Side-chain replacements in a nanobody directed at a hexapeptide transferase

The site considered here, on a hexapeptide transferase from Pseudomonadota, consists mostly of loops beside a stretch of helix. It mixes charged side chains, aliphatic groups and exposed backbone, so a binder must cover nonpolar surface while compensating polar groups for the water they lose. All structures and binding effects described here are computed predictions, not experimental observations.

Target sequence: MPVLHGDEHIRRLREEENYQDAFVAIGSNRLREKLAGKAVSQGYRLVNAISPLAVISPSVRLGGGIAIMAGATINADSAIGDLAIINTGATVDHDCRIGRAVHIAPQCGLAGNVTVGDGSMLGIGCKVIPEQSIGNNVVLGAGSVVIASIPDGVTAVGVPARIIRQ

Starting nanobody sequence: EVQLLESGGGLVQPGGSLRLSCAASGRSVSFYNMAWFRQAPGKERELVSEILLAGLTVYADSVKGRFTISRDNSKNTLYLQMNSLKPEDTAVYYCNALLQRAGDDDDYWGQGTLVTVSS

The predicted pose of the binder on its target:
């Protein structure tokens, strides 16, 4: 049973012992949170979707309802918030804090001690140098290189990343 | 492995409150997505609420605003505070612990505690 984007992804079901599992496979962070709430309201148990081809250090704390795609690497002592997506080939180095419903798009690279606030979206191929904080509900454009901390609620793009919308 | 033991059930009048506890042993509740399920006589077991591993809480529509899930890592215990109880809340309530990592799935259940809401 394939997992597809859209509202129908709530219906990826496995019936066992009188309950049903669900995973919300939606790229939009806000919509994903909304549909996760809907799935539980309809009696589904939220589950993780973790590729066997991901490499996750044993010390990593994983949230619930998360997706970790093939080729993703998560190094020691990092924490991944509920409903987060760590997409194909992304790397999250040691001691990172990834917030709730964050989307780390394919091929992103986060160095050590990076914090990404709730709801933020890092576009494909973004790079973040060590110890930077990315705020809540930030959008980073594809290929952006973050060399300084980014405040909540902004859109930033470029090399180096610069705020283009507040 | 984790063992789960529910307590706090009983008989209560409509509008009353109960607090259910689920004491865990063997492993910390902080490793699991924790949930409460319930099963009324003649009905299928249904999800009541869950607290995801990193702390997000979600609720079935039928209990939202009335029930509160929480956990206390220092006491290794999951709680369900049930307020404004209704006869339709009558059921056996089960504690559940779920952990899914690549290659490892752990799904543990308690034996349940009976809640009866009756005039």
């Amino acid at each position: 049973m394939p997992v597809l984007h859209g509202d129908e992804h709530i219906r990826r079901l496995r019936e066992e012992e009188n309950y049903q599992d669900a995973f919300v496979a939606i790229g939009s962070n806000r919509l994903r949170e909304k549909l996760a709430g809907k799935a539980v309201s309809q009696g589904y148990r939220l589950v993780n979707a973790i590729s066997p081809l991901a490499v996750i250090s044993p010390s990593v704390r994983l949230g619930g309802g998360i997706a970790i795609m093939a080729g993703a690497t998560i190094n020691a002592d990092s924490a991944i918030g509920d409903l987060a997506i760590i997409n194909t080939g992304a790397t999250v180095d040691h001691d990172c804090r990834i917030g709730r419903a964050v989307h780390i798009a394919p091929q992103c690279g986060l160095a050590g001690n990076v914090t990404v606030g709730d709801g933020s979206m890092l576009g494909i191929g973004c790079k973040v140098i060590p110890e930077q904080s990315i705020g809540n509900n930030v959008v980073l454009g594809a290929g952006s290189v973050v060399i300084a901390s980014i405040p909540d609620g902004v859109t930033a793009v470029g090399v180096p990343a610069r705020i283009i919308r507040q | 492995e984790v063992q789960l033991l529910e307590s706090g059930g009983g008989l209560v009048q409509p509008g009353g409150s109960l607090r259910l506890s689920c004491a865990a042993s063997g492993r910390s509740v902080s490793f699991y997505n924790m949930a409460w399920f319930r099963q009324a006589p003649g009905k299928e077991r249904e999800l009541v609420s869950e607290i995801l591993l990193a702390g997000l809480t979600v609720y079935a529509d039928s209990v939202k605003g009335r029930f509160t899930i929480s956990r206390d890592n220092s006491k290794n215990t999951l709680y369900l505070q049930m307020n404004s109880l209704k006869p339709e809340d009558t059921a056996v309530y089960y504690c559940n612990a779920l952990l899914q990592r690549a290659g490892d799935d752990d799904d543990y259940w308690g034996q349940g505690t009976l809640v009866t809401v009756s005039s």

Numbering is sequential along each chain and follows no antibody scheme. Every replacement is in the binder, and each mutant is built from and compared with the best design so far.

The first mutant combines Asn33Asp in CDR1 with Leu53Val, Gly55Gln and Tyr59Arg in CDR2, and the predicted effect is strongly negative. Originally, Leu53 rests against target Leu62 and Gly63, and the Gly55 backbone hydrogen-bonds to target Asp82, while Asn33 and Tyr59 only graze the surface. The mutant has no reliable binding geometry, and no single replacement can be blamed.

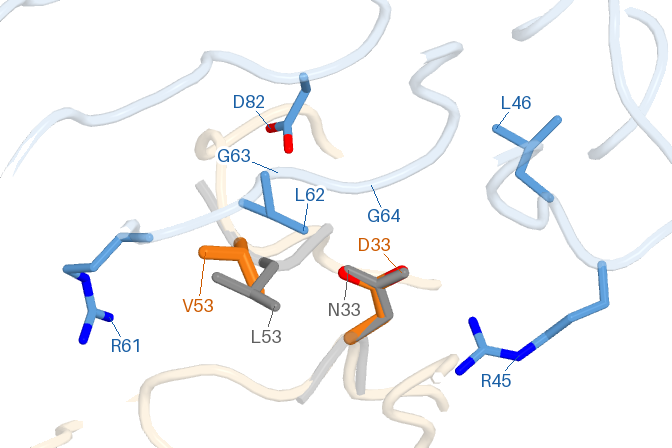
Leu53Val and Asn33Asp are overlaid on the earlier pose near target Arg45, Leu62, Gly63 and Asp82, with old side chains gray, new ones orange and target residues blue. Throughout, dashed lines are the polar contacts of just the one model drawn; only those that persist from model to model count as bonds in the text.

Phe31Asp, in CDR1, is predicted to stabilize the complex. The phenylalanine has no lasting partner, whereas the aspartate forms a salt bridge with target Arg61. Exchanging an idle hydrophobic ring for a complementary charge probably explains the gain. In the framework, Leu47 gains contact with target Tyr44 and Phe37 leaves target Tyr19. Asp31 is carried forward.

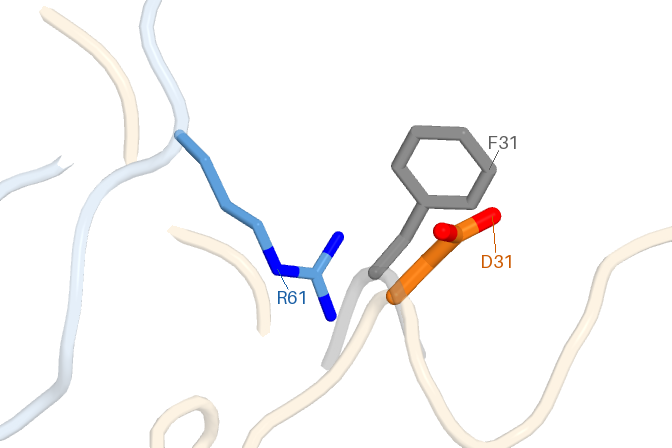
Phe31Asp is shown with target Arg61.

The neighboring replacement Tyr32Phe is disfavored by the calculation. Neither ring engages the target steadily. Binder Leu47 loses its contact with target Tyr44, but how removing the hydroxyl would cause this is unclear.

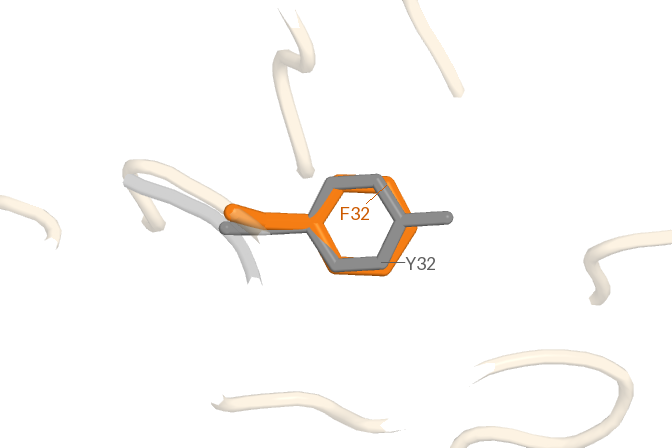
Tyr32Phe is shown, with no target residue close enough to draw.

Together, Ser30Tyr, Leu52Ile, Leu56Ile and Tyr59Val are predicted to destabilize the complex severely. Beforehand, the Ser30 backbone hydrogen-bonds to target Arg61, Leu52 lies against target Gly64 and Asp82, and Leu56 meets target Asp82 and Leu83. The mutant cannot be placed with confidence. Side chains that branch near the backbone might distort CDR2, although their effects are not separable from that of Tyr30.

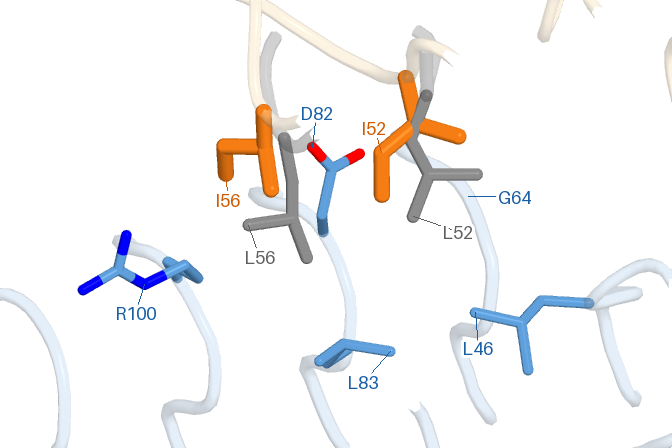
Leu52Ile and Leu56Ile are overlaid on the earlier pose near target Gly64, Asp82 and Leu83.

For Tyr59His, the predicted effect is neutral. Either ring only brushes target Val40 and Ser41, which suggests a peripheral position. New contacts from binder Leu52 to target Leu46 and from binder Asp61 to the target Ser41 backbone bring no clear benefit, and Tyr59 stays.

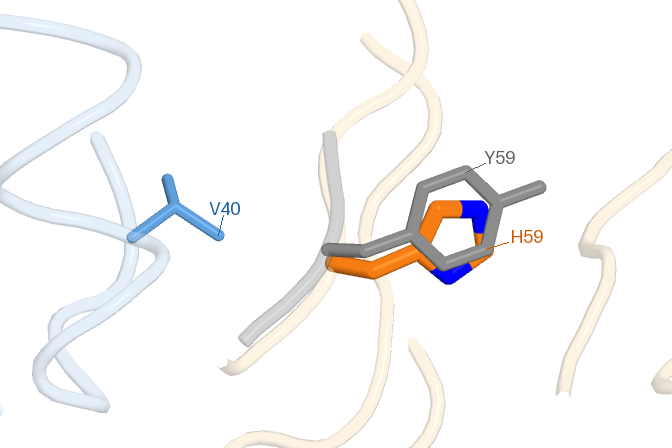
Tyr59His is shown beside target Val40.

The calculation strongly disfavors Glu50Tyr in CDR2. Glutamate lies against target Arg45 and hydrogen-bonds to the backbone of target Leu46, while tyrosine simply rests on that leucine. Binder Asn33 gains a hydrogen bond to target Gly63, but the Ala54 and Gly55 backbones lose theirs to target Asp82. The ring probably both removes a favorable charge and displaces the loop.

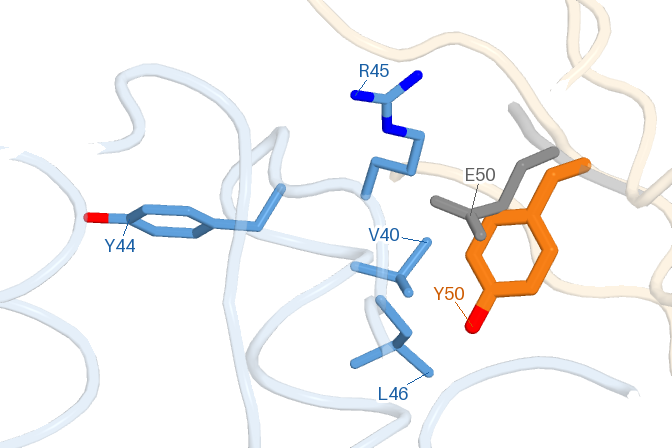
Glu50Tyr is shown with target Val40, Tyr44, Arg45 and Leu46.

Asn96Arg, in CDR3, has a large negative predicted effect. Asparagine hydrogen-bonds to target Arg45, and no dependable pose emerges once it is replaced. A long, positive side chain here plausibly crowds and repels the target arginine.

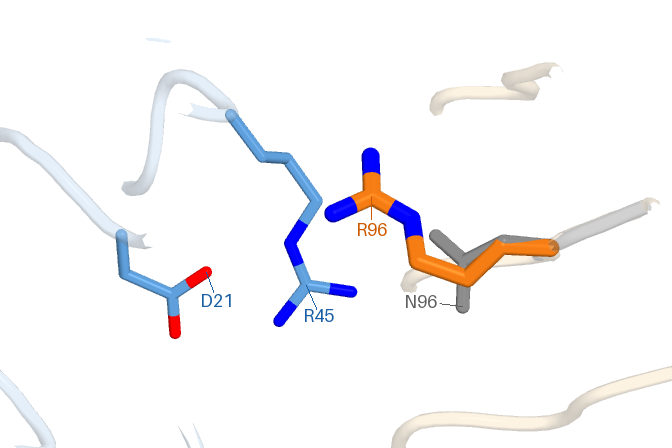
Asn96Arg is overlaid on the earlier pose near target Asp21 and Arg45.

Further along CDR3, Gln100Arg is favored by the calculation. Glutamine touches target Val47 and Asn48, hydrogen-bonding to the latter's backbone. With arginine the pose shifts: the residue hydrogen-bonds to the backbone of target Leu46 and lies against target Leu62, pairing with it backbone to backbone. Binder Glu50 gains a salt bridge to target Arg45 as binder Asp107 loses one. Asn33 also gains a hydrogen bond to target Leu62, while Ser30 loses its bond to target Arg61. The new arrangement apparently outweighs the cost of bringing a positive charge near target Arg45, and Arg100 is carried forward.

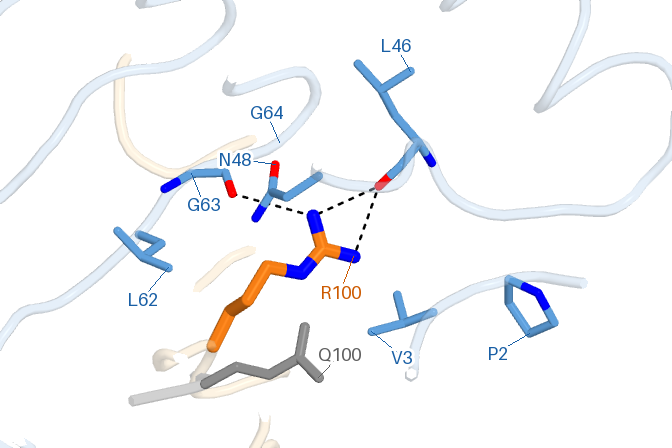
Gln100Arg is shown near target Leu46, Asn48 and Leu62, with the old binder overlaid on the new pose.

Gly55Tyr is predicted to destabilize the complex greatly. The backbone hydrogen bond to target Asp82 survives, although binder Glu50 loses its bond to target Leu46. These contacts hardly explain so large an effect; the CDR2 turn may need glycine's conformational freedom.

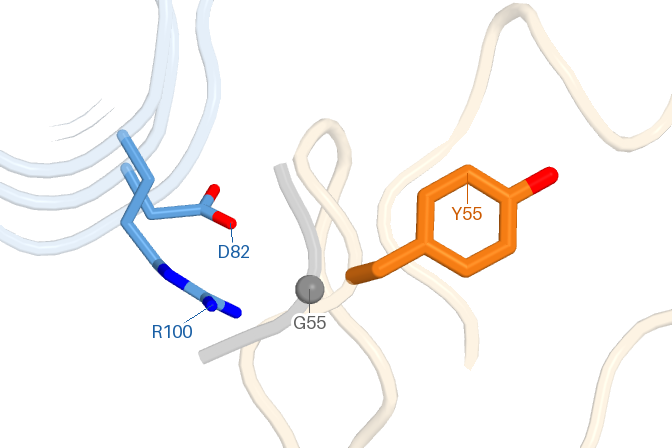
Gly55Tyr is shown with the target's Asp82 and Arg100.

The predicted effect of Arg100Tyr is strongly negative. Arginine bonds to the backbone of target Leu46 and Leu62, whereas the mutant finds no convincing placement. A rigid phenol probably cannot reproduce the reach and hydrogen-bond donors of the arginine side chain.

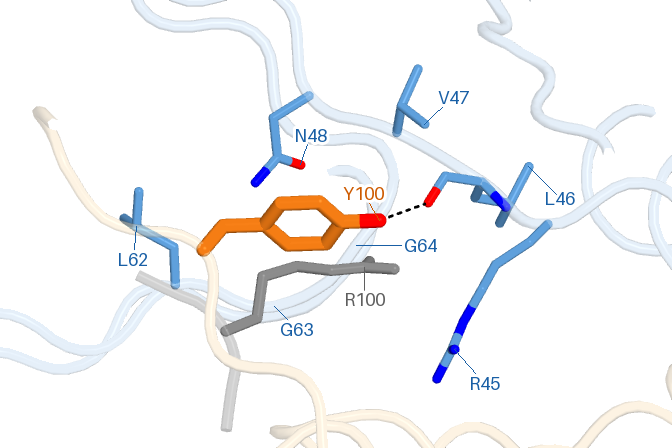
Arg100Tyr is shown with target Arg45, Leu46, Asn48 and Leu62.

Tyr32Phe, now made in the binder carrying Arg100, leaves predicted stability essentially unchanged. Again neither ring has a steady partner, though binder Leu56 gains contact with the target's own Arg100. The replacement is not kept.

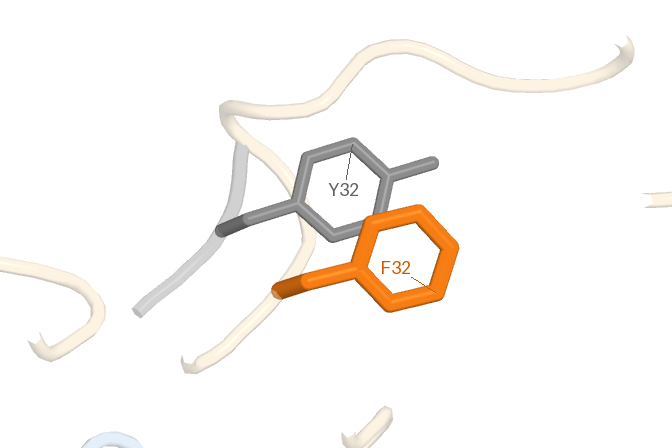
Tyr32Phe is shown without target residues, none being near enough to draw.

The combination of Asp31Arg, Leu52Met, Val58Gly and Asp104Gly is heavily disfavored by the calculation. It reverses the charge facing target Arg61, alters the side chain against target Leu46, Gly64 and Asp82, and removes the one covering target Ala36 and Val40. Asp104 has no lasting contact to lose. Repulsion and lost packing are plausible causes, but the mutant's pose is uncertain and neither cause is isolated.

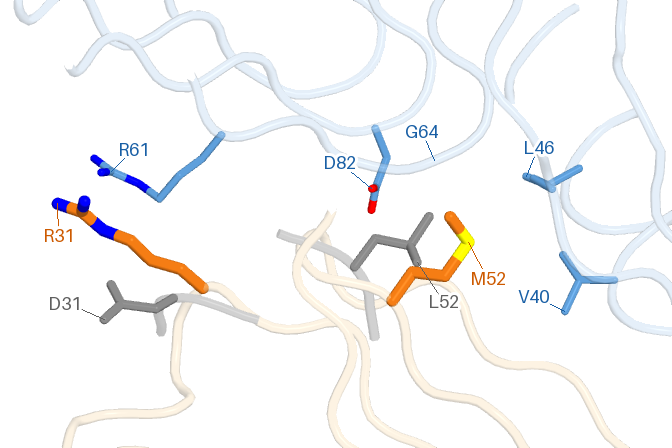
Leu52Met and Asp31Arg are shown with target Leu46, Arg61, Gly64 and Asp82.

Leu53Phe is predicted to destabilize the complex substantially. The ring keeps leucine's contacts with target Arg61, Leu62 and Gly63 and also reaches target Ala79, but the backbone hydrogen bond to target Asp82 disappears. Binder Glu50 and Leu52 lose contacts with target Leu46, as does Ala54 with target Arg100. The extra bulk seems to lever CDR2 out of position.

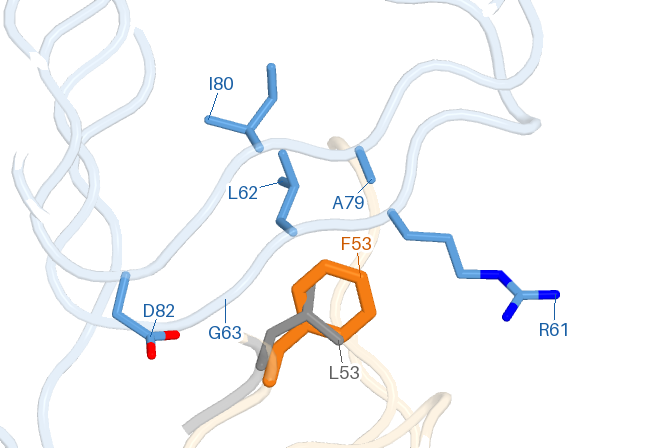
Leu53Phe is shown with target Arg61, Leu62, Gly63, Ala79 and Asp82.

For the mutant carrying Asp31Phe, Val58Asn, Arg100Gln and Asp104Gly, the predicted effect is large and negative. The salt bridge to target Arg61 is gone, and polar Asn58 touches target Val40 but not Ala36. The pose shifts, Gln100 returns to target Val47 and Asn48, and Glu50 parts from target Arg45. Position 104 remains unengaged. Undoing both earlier gains probably accounts for much of the loss.

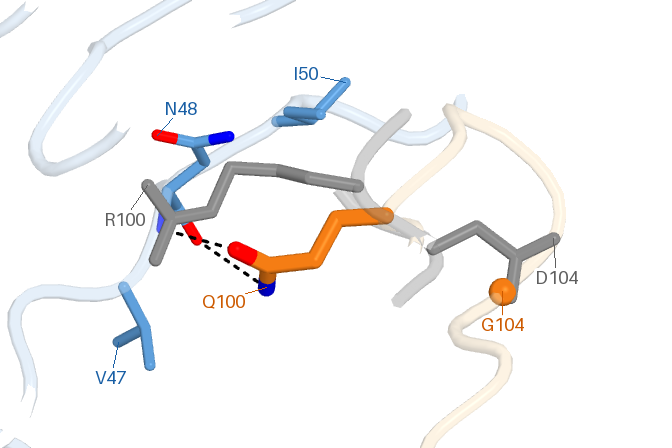
Arg100Gln and Asp104Gly are shown near target Val47, Asn48 and Ile50, with the old binder overlaid on the new pose.

Glu50Trp is strongly disfavored by the calculation. Glutamate supplies a salt bridge to target Arg45 and a hydrogen bond to the target Leu46 backbone, while tryptophan yields no trustworthy pose. As with tyrosine, a large neutral ring appears ill suited to this polar position.

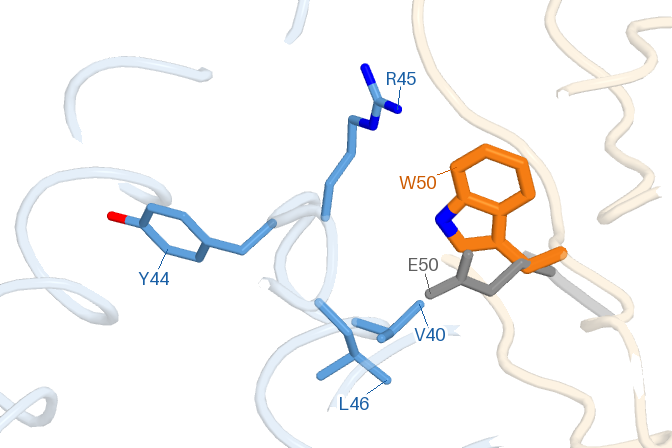
Glu50Trp is shown with target Val40, Tyr44, Arg45 and Leu46.

Arg100Phe is predicted to destabilize the complex severely. The phenyl ring has no donor to replace arginine's hydrogen bond to the target Leu46 backbone, and the binding geometry is unresolved. Evidently, removing the like charge near target Arg45 does not make up for what arginine provides.

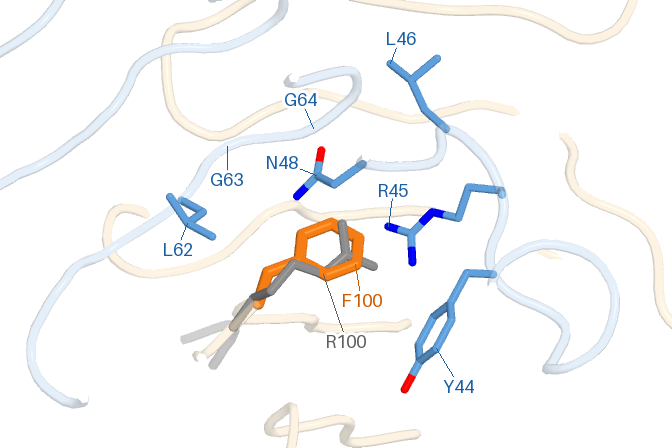
Arg100Phe is shown with target Arg45, Leu46, Leu62 and Gly63.

Tyr32Phe, Leu52Gly, Val58Leu and Gly103Ser together have a positive predicted effect. Gly52 gives up leucine's packing and only skims target Asp82, while the longer Leu58 keeps target Ala36 and Val40 and extends to target Leu46. Phe32 and Ser103, like their predecessors, make no steady contact. Binder Asn33 and Arg100 now reach target Gly64, although Glu50 loses its hydrogen bond to target Leu46. Neighbors may thus take over the surface that Leu52 vacates, but no replacement can be credited alone. All four are kept.

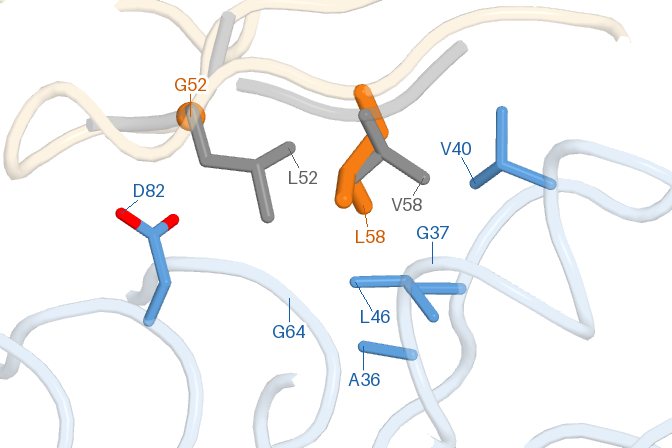
Val58Leu and Leu52Gly are shown with target Ala36, Val40, Leu46, Gly64 and Asp82.

This mutant is the best design overall, with a confidently modelled interface, and the calculation strongly favors it over the starting nanobody. It carries Phe31Asp, Tyr32Phe, Leu52Gly, Val58Leu, Gln100Arg and Gly103Ser.

Final sequence: EVQLLESGGGLVQPGGSLRLSCAASGRSVSDFNMAWFRQAPGKERELVSEIGLAGLTLYADSVKGRFTISRDNSKNTLYLQMNSLKPEDTAVYYCNALLRRASDDDDYWGQGTLVTVSS

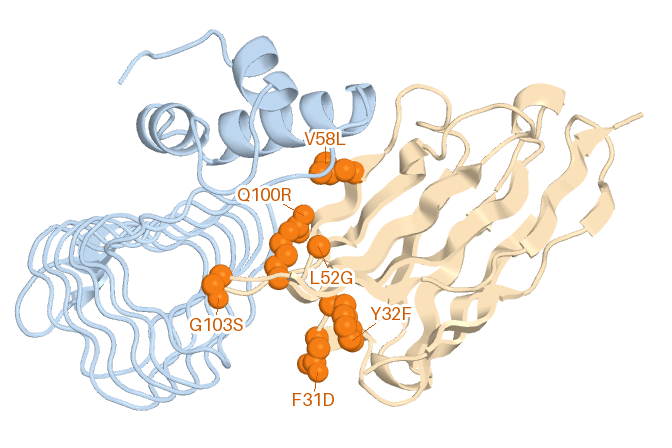
The final complex is shown with the target pale blue, the binder pale orange and side chains that differ from the start as orange spheres.

Against this target, the predictions favor acidic partners for exposed arginines: binder Asp31 for target Arg61, and binder Glu50 for target Arg45. The latter arginine is further held by a hydrogen bond from binder Asn96 and packing from Phe37 and Leu98. The target backbone at Leu46 and from Leu62 to Gly64 is served by hydrogen-bonding residues, namely binder Asn33 and the long, flexible Arg100. In CDR2, the favored design places Leu53 over target residues 61 to 63, Leu56 against target Leu83, and Leu58 on target Ala36, Val40 and Leu46, while the loop's backbone bonds to target Asp82.

The predictions disfavor the aromatic residues tried at binder positions 31, 50, 53, 55 and 100, as well as arginine at 96. They favor retaining glycine at 55, and the lone replacements at 32 and 59 offer no gain. Overall, they point to matched charges and close backbone contact, with a CDR2 loop free of added aromatic bulk.